Mutational analysis of a minibinder against a probable molybdenum cofactor guanylyltransferase

The target, a probable molybdenum cofactor guanylyltransferase from a Planctomycetota bacterium, or possibly one domain of it, has this sequence: MGVSAVILAGGRATRMQGEKPLRLLKGRTLLQHSNDLVAPLADEIIVASGTRNLDLPDGAISAPDSPGFTGQGPLAGILAGLNTASHEHIIVLACDLPNLPLALLQRMLDRLADTSCCWCEHSGHPEPLAAAVRKTPAKAIIDEALKAGQNKVMPCWLGLPHRILGEADLTEFQPLQQTFANINTLQDLEAQEGSNNEA

The starting design is an 87-residue helical minibinder: MGRLLRKLRKALRRTADENPNATEPSLEAEYDAHFMGFKRKAERQLDEATGGRASEEAKRELQRELARIYEEVKAEFFAYAEEVKNQ

Predicted starting complex, target first:
């Protein structure tokens, strides 16, 4: 079964704090880190570029926001990616989570045998922008949501047959605070010279 | 297959470089995820090269090759991860 990865790198500069997909981490952009993370699992990599014109990793495909849904946040970017995707099994990944392990993404993909959507939750916090989905039902629920003026991802995921990976499912990925640390959190940890997960 | 194998090794070395303090269970999970992706791509290459008509002998030969690669590359990955840990 083929896999398409949709990397979320869009949105207006102010929403993404400007240049977040182009921010460097250990000499590579966050976009490049995300591409390298998903490449072993993906047969196709799509960058949901929003309204930006980005230099893409080699072989990646750009998916700008669709007319009519421009600038409506991550949900619009996901829809653009799903409309471009060739495969039914999808990884959706925000580029600001550089520490995610490949094995966690694979585990979410494995759940698509029995469901249409899988994401993680840790310490009561869902991570909806690191998810596996089936393309066809996800496109349908997202298109309906956007046409109704609803632009939040979680209601769409909750409206699909789904599985949530909780802490009992994620024991080999501890500490979860490091695994799910976003780029801003990692920079705070580096400033303290504390231990960090160097993705 | 040679190109896929080079990509597998490169991605595994990057994984080890970026996770010098990873536990053995974490590294095993990462290895198996990387190998699963490699295996799927190798199987697709055979399917494409034969137009979906690969003989049973060709399929068995691929599975024997994949089994050999699994053990060889796993040993390489863990040896490399150990070197990284000792730096």

The site on the target has a nonpolar centre, formed by Pro40, Pro101, Leu102 and Ala103, with the charged residues Arg28, Asp36 and Asp43 nearby. The binder's second helix makes most of the contacts, while its first helix meets Arg28 and Asp36. All structures and binding outcomes here come from computation, not measurement. Each round is compared with the baseline, the best design up to that point.

Round 1 combines Ala29Leu and Glu30Tyr in the binder's second helix, and the pair is predicted to be severely damaging. In the baseline, Ala29 only grazes target Ala103 and Glu172, whereas Glu30 lies against Pro101 and Leu102 and hydrogen bonds to the backbone of Leu102 and Ala103. The variant cannot be placed reliably on the target. Tyrosine is unlikely to reproduce the backbone bonds of a carboxylate, but the effects of the two mutations cannot be separated. Neither is kept.

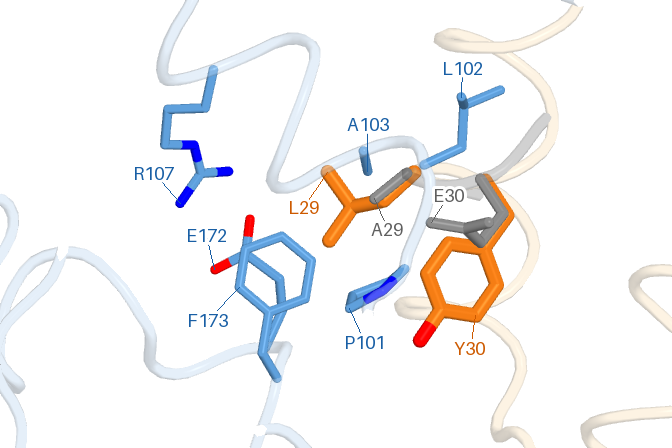
Ala29Leu and Glu30Tyr are laid onto the earlier pose, with old side chains in gray, new ones in orange, and target Pro101, Leu102, Ala103, Arg107, Glu172 and Phe173 in blue. The close-ups each come from a single predicted structure, whose polar contacts are dashed; the discussion ignores those that don't recur across predictions.

In round 2, Ala33Leu is predicted to be highly damaging. The alanine's methyl group, on the second helix, rests against target Leu102 and Ala103, and with leucine no dependable bound arrangement emerges. The helix probably sits too close to this nonpolar surface to admit a larger side chain, even a hydrophobic one. Ala33 stays.

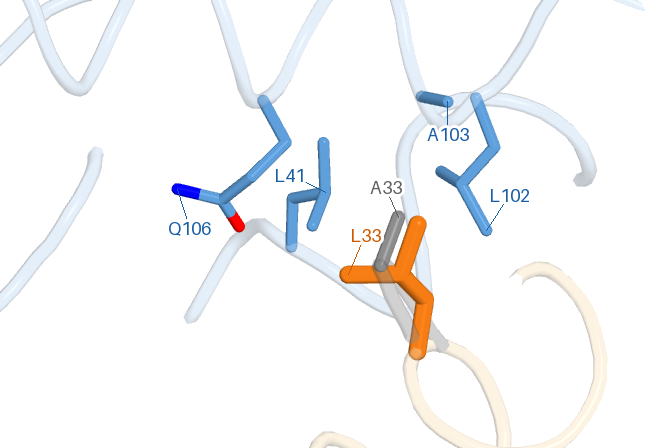
Ala33Leu is shown with target Leu41, Leu102, Ala103 and Gln106.

Round 3 tests His34Trp, which is predicted to be strongly damaging. The binder's histidine touches target Pro40 and Leu102, spanning separate segments of the target chain, while the tryptophan variant has no well-defined position. This suggests a space suited to histidine's compact, polar ring and poorly matched to a bulky indole. The mutation is dropped.

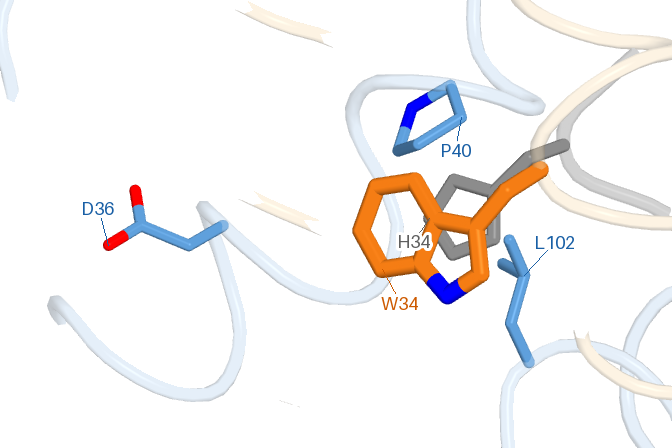
His34Trp appears beside target Asp36, Pro40 and Leu102.

Glu18Asp, on the binder's first helix, is predicted in round 4 to be very damaging. Glu18 forms a salt bridge with target Arg28, and the modelled complex becomes uncertain once it is replaced. Aspartate keeps the charge but is one methylene shorter, so reach may matter here as well as charge. The starting design remains the baseline.

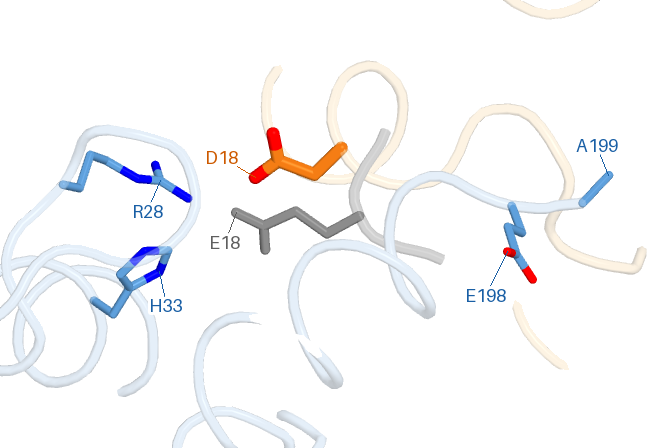
Glu18Asp is drawn with target Arg28, His33, Glu198 and Ala199.

Round 5 introduces Ala11Ser in the first helix, and it is predicted to be strongly advantageous. Alanine and serine alike make only glancing contact with target Pro40. Serine adds a hydroxyl with little extra bulk, but no new bond to the target appears, so the contacts do not explain the gain. Ser11 enters the baseline.

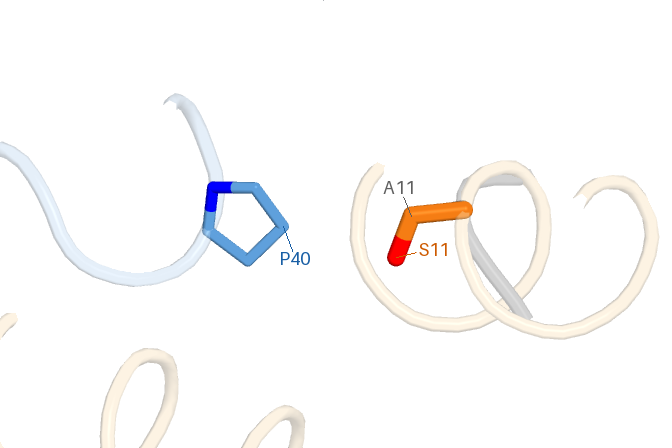
Ala11Ser is shown next to target Pro40.

In round 6, Gly37Trp and Arg44Ser together are predicted to be severely damaging. On the second helix, Gly37 brushes target Pro40 and Leu41, and Arg44 lies against target Asp43 in a salt bridge. No credible complex is obtained for the variant. Tryptophan may crowd a spot where glycine allows close approach, and serine cannot supply arginine's charge or reach. Either or both could be responsible, and both are discarded.

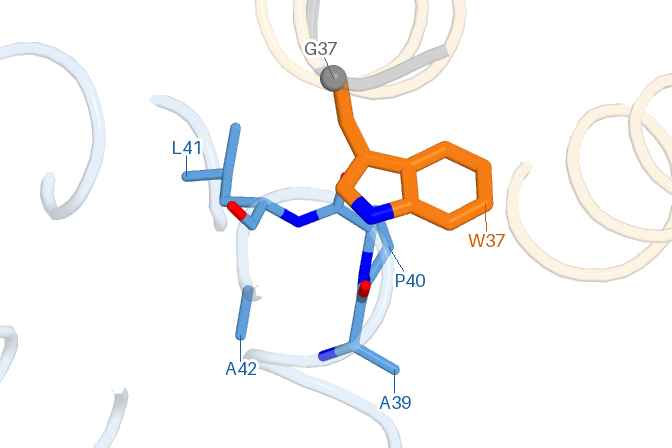
Gly37Trp is overlaid on the earlier pose near target Ala39, Pro40, Leu41 and Ala42.

The mutation in round 7, His34Leu, is predicted to be highly damaging. Without the histidine against target Pro40 and Leu102, the binder's placement is again unreliable. Leucine might seem a natural partner for these nonpolar residues, but this result and the tryptophan result imply that histidine's particular shape or polarity counts for more than hydrophobicity. His34 is retained.

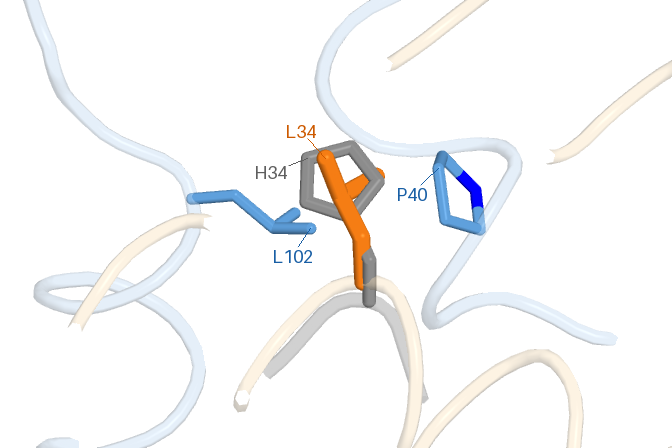
His34Leu is drawn with target Pro40 and Leu102.

Round 8 makes the mutation Ser11Thr, predicted to be strongly damaging. The serine's faint contact with target Pro40 gives way to a threonine with no consistent target contact. Elsewhere, binder Arg14 trades its packing against target Asp36 for packing against the like-charged Arg28. Binder His34 loses contact with target Pro40, and binder Lys41 loses a hydrogen bond to that proline's backbone. Threonine's branched side chain may shift how the helices sit, which would fit a position with little spare room. The baseline keeps serine.

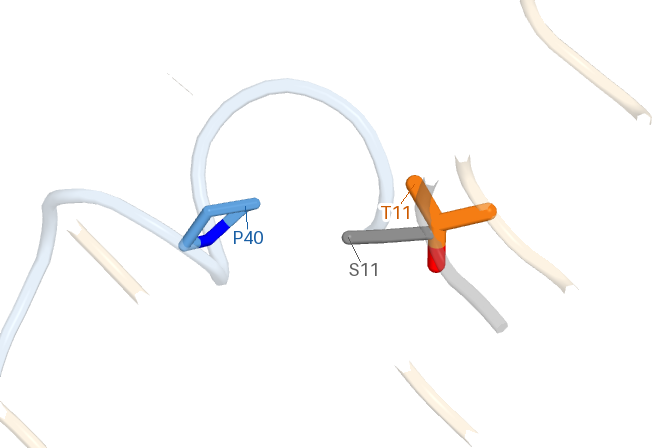
Ser11Thr appears alongside target Pro40.

Round 9 pairs Leu8Phe in the first helix with Glu83Arg in the third, a combination predicted to be advantageous. Neither position engages the target consistently, before or after, although binder Ala29 now rests against target Phe173. An indirect effect through the binder's own packing or charge is possible, but the contacts give no clear cause, and neither mutation can be credited alone. Both are carried forward.

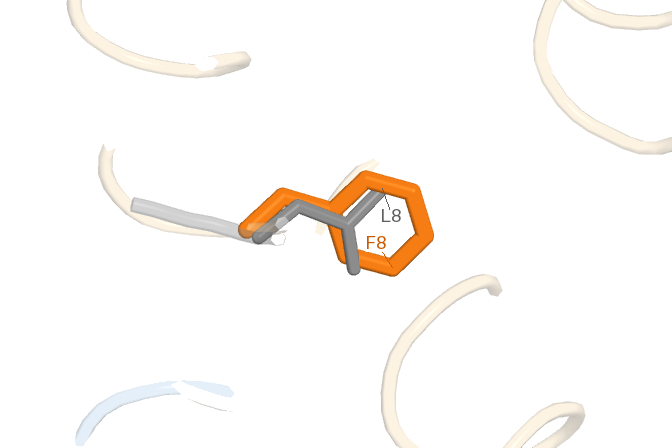
Leu8Phe is shown with no target residue near enough to be drawn.

For round 10, Arg40Asp in the second helix is predicted to be very damaging. In the baseline, binder Arg40 hydrogen bonds to the backbone of target Leu41 and forms a salt bridge with target Asp43. The variant has no trustworthy bound structure. A short, negative side chain would be expected to forfeit both interactions and to repel Asp43. The arginine stays.

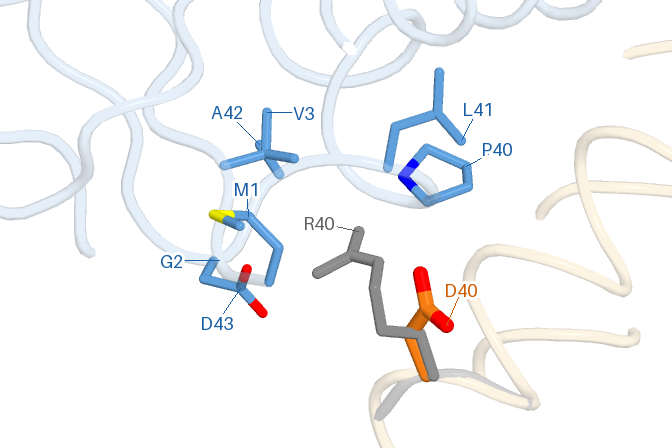
Arg40Asp is superimposed on the earlier pose among target Met1, Gly2, Val3, Pro40, Leu41, Ala42 and Asp43.

Pro25Met, in round 11, is predicted to be severely damaging. Binder Pro25 only skims target Glu172, yet replacing it leaves the binding mode unresolved. So slight a contact does not account for the result. Proline restricts the backbone and often suits the beginning of a helix, so its role in the second helix may be structural. The baseline is unchanged.

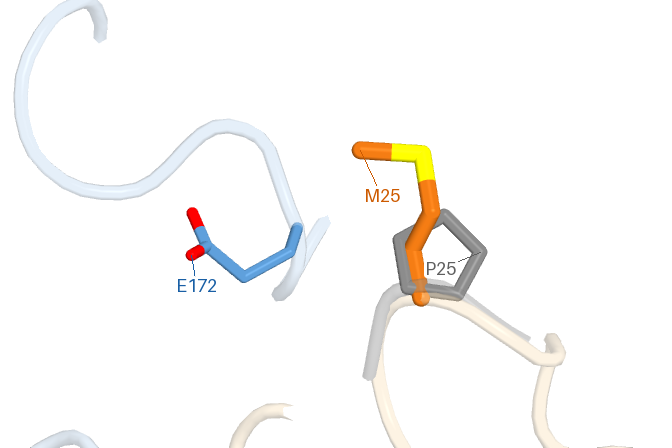
Pro25Met is laid onto the earlier pose beside target Glu172.

Round 12 brings together Glu18Lys and Ala33Arg, which are jointly predicted to be highly damaging. The binder again cannot be positioned with confidence. Lysine puts a positive charge where Glu18 pairs with target Arg28, and arginine puts a long, charged chain where Ala33 fits against target Leu102 and Ala103. Both are plausible causes, given the earlier single mutations at these positions, and neither is adopted.

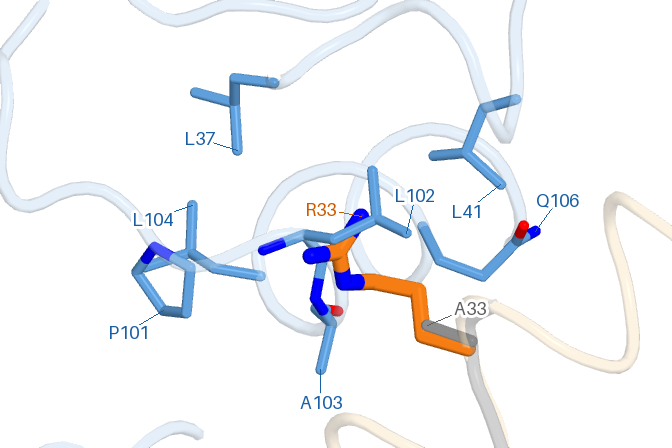
Ala33Arg is overlaid on the earlier pose with target residues including Leu41, Leu102, Ala103 and Gln106.

In round 13, Ser26Phe is predicted to be advantageous. Near the start of the second helix, serine scarcely reaches target Glu172, whereas phenylalanine lies against target Pro101 and Phe173. Aromatic rings pair well with proline and with other aromatic rings, so the gain probably comes from extending the nonpolar interface. It comes despite the loss of a salt bridge between binder Arg14 and target Asp36. Phe26 joins the baseline.

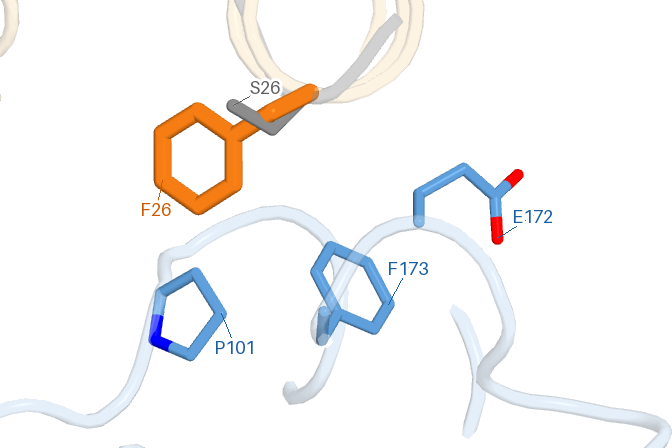
Ser26Phe is shown with target Pro101, Glu172 and Phe173.

Round 14 tests Ala33Ser, and the mutation is predicted to be strongly damaging. Serine keeps the alanine's contacts with target Leu102 and Ala103 and also touches Gln106, so an added contact need not mean a better design. A hydroxyl may be costly to bury against this surface. Together with the larger replacements, the result points to a position that needs to be both small and nonpolar, and alanine is kept.

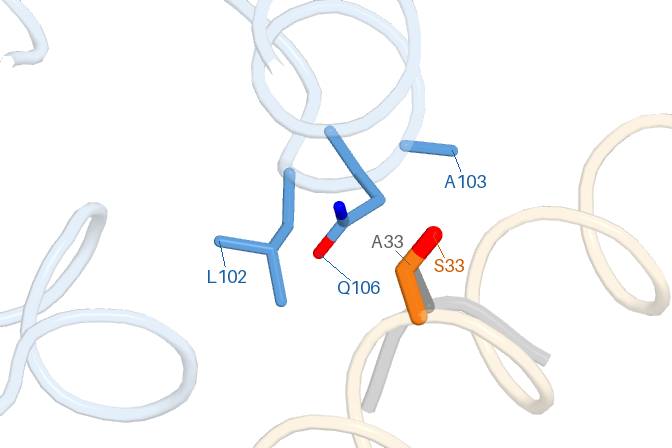
Ala33Ser is drawn with target Leu102, Ala103 and Gln106.

His34Asp, in round 15, is predicted to be very damaging. The ring that meets target Pro40 and Leu102 is removed, and no reliable complex results. Aspartate would probably cover less of these residues while placing a charge between them, consistent with a specific fit for histidine. The mutation is not kept.

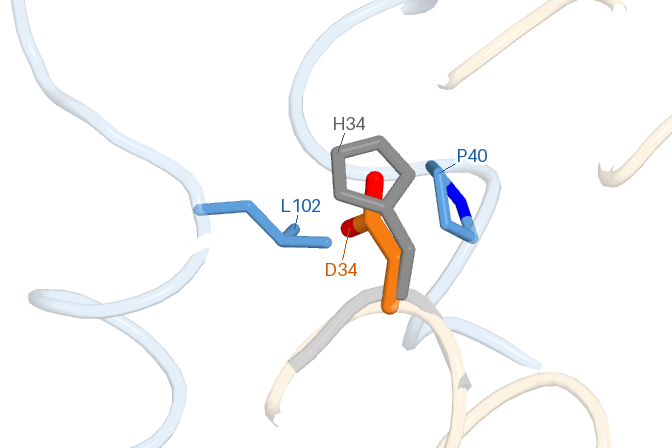
His34Asp is superimposed on the earlier pose near target Pro40 and Leu102.

The best design overall is the baseline established in round 13, which carries Leu8Phe, Ala11Ser, Ser26Phe and Glu83Arg. Its interface is modelled with confidence, and it is predicted to be a large improvement on the start. Its sequence is: MGRLLRKFRKSLRRTADENPNATEPFLEAEYDAHFMGFKRKAERQLDEATGGRASEEAKRELQRELARIYEEVKAEFFAYAERVKNQ

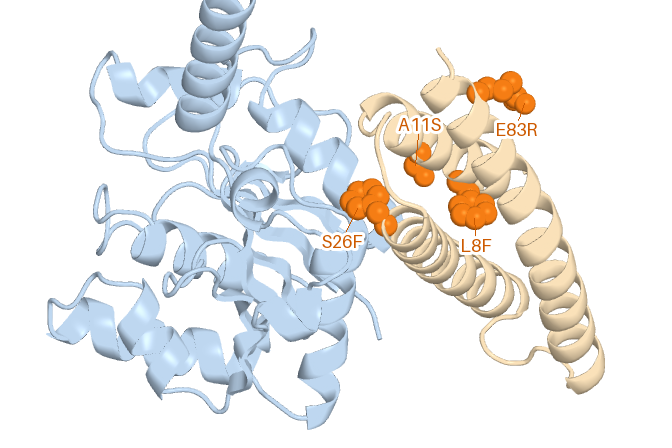
The whole final complex is shown with the target in pale blue, the binder in pale orange, and the side chains that differ from the start as orange spheres.

Against this target, the predictions favor a helix fitted closely to the nonpolar centre of the site. On the binder, that means a small, nonpolar alanine at position 33, histidine at 34 against target Pro40 and Leu102, and phenylalanine at 26 against target Pro101 and Phe173. Binder Glu30, which bonds to the target backbone, and Gly37 also appear worth keeping, though each is changed only as part of a pair. Around this centre, the predictions favor long side chains of complementary charge: binder Glu18 facing target Arg28, and binder Arg40, probably with Arg44, facing target Asp43.

They also favor serine at binder position 11, proline at 25 and the Phe8 and Arg83 pair, for reasons that direct contacts do not reveal. The changes they disfavor are added bulk or polarity at 33, tryptophan, leucine or aspartate at 34, threonine at 11, and shortening or reversing the charged side chains that form the salt bridges.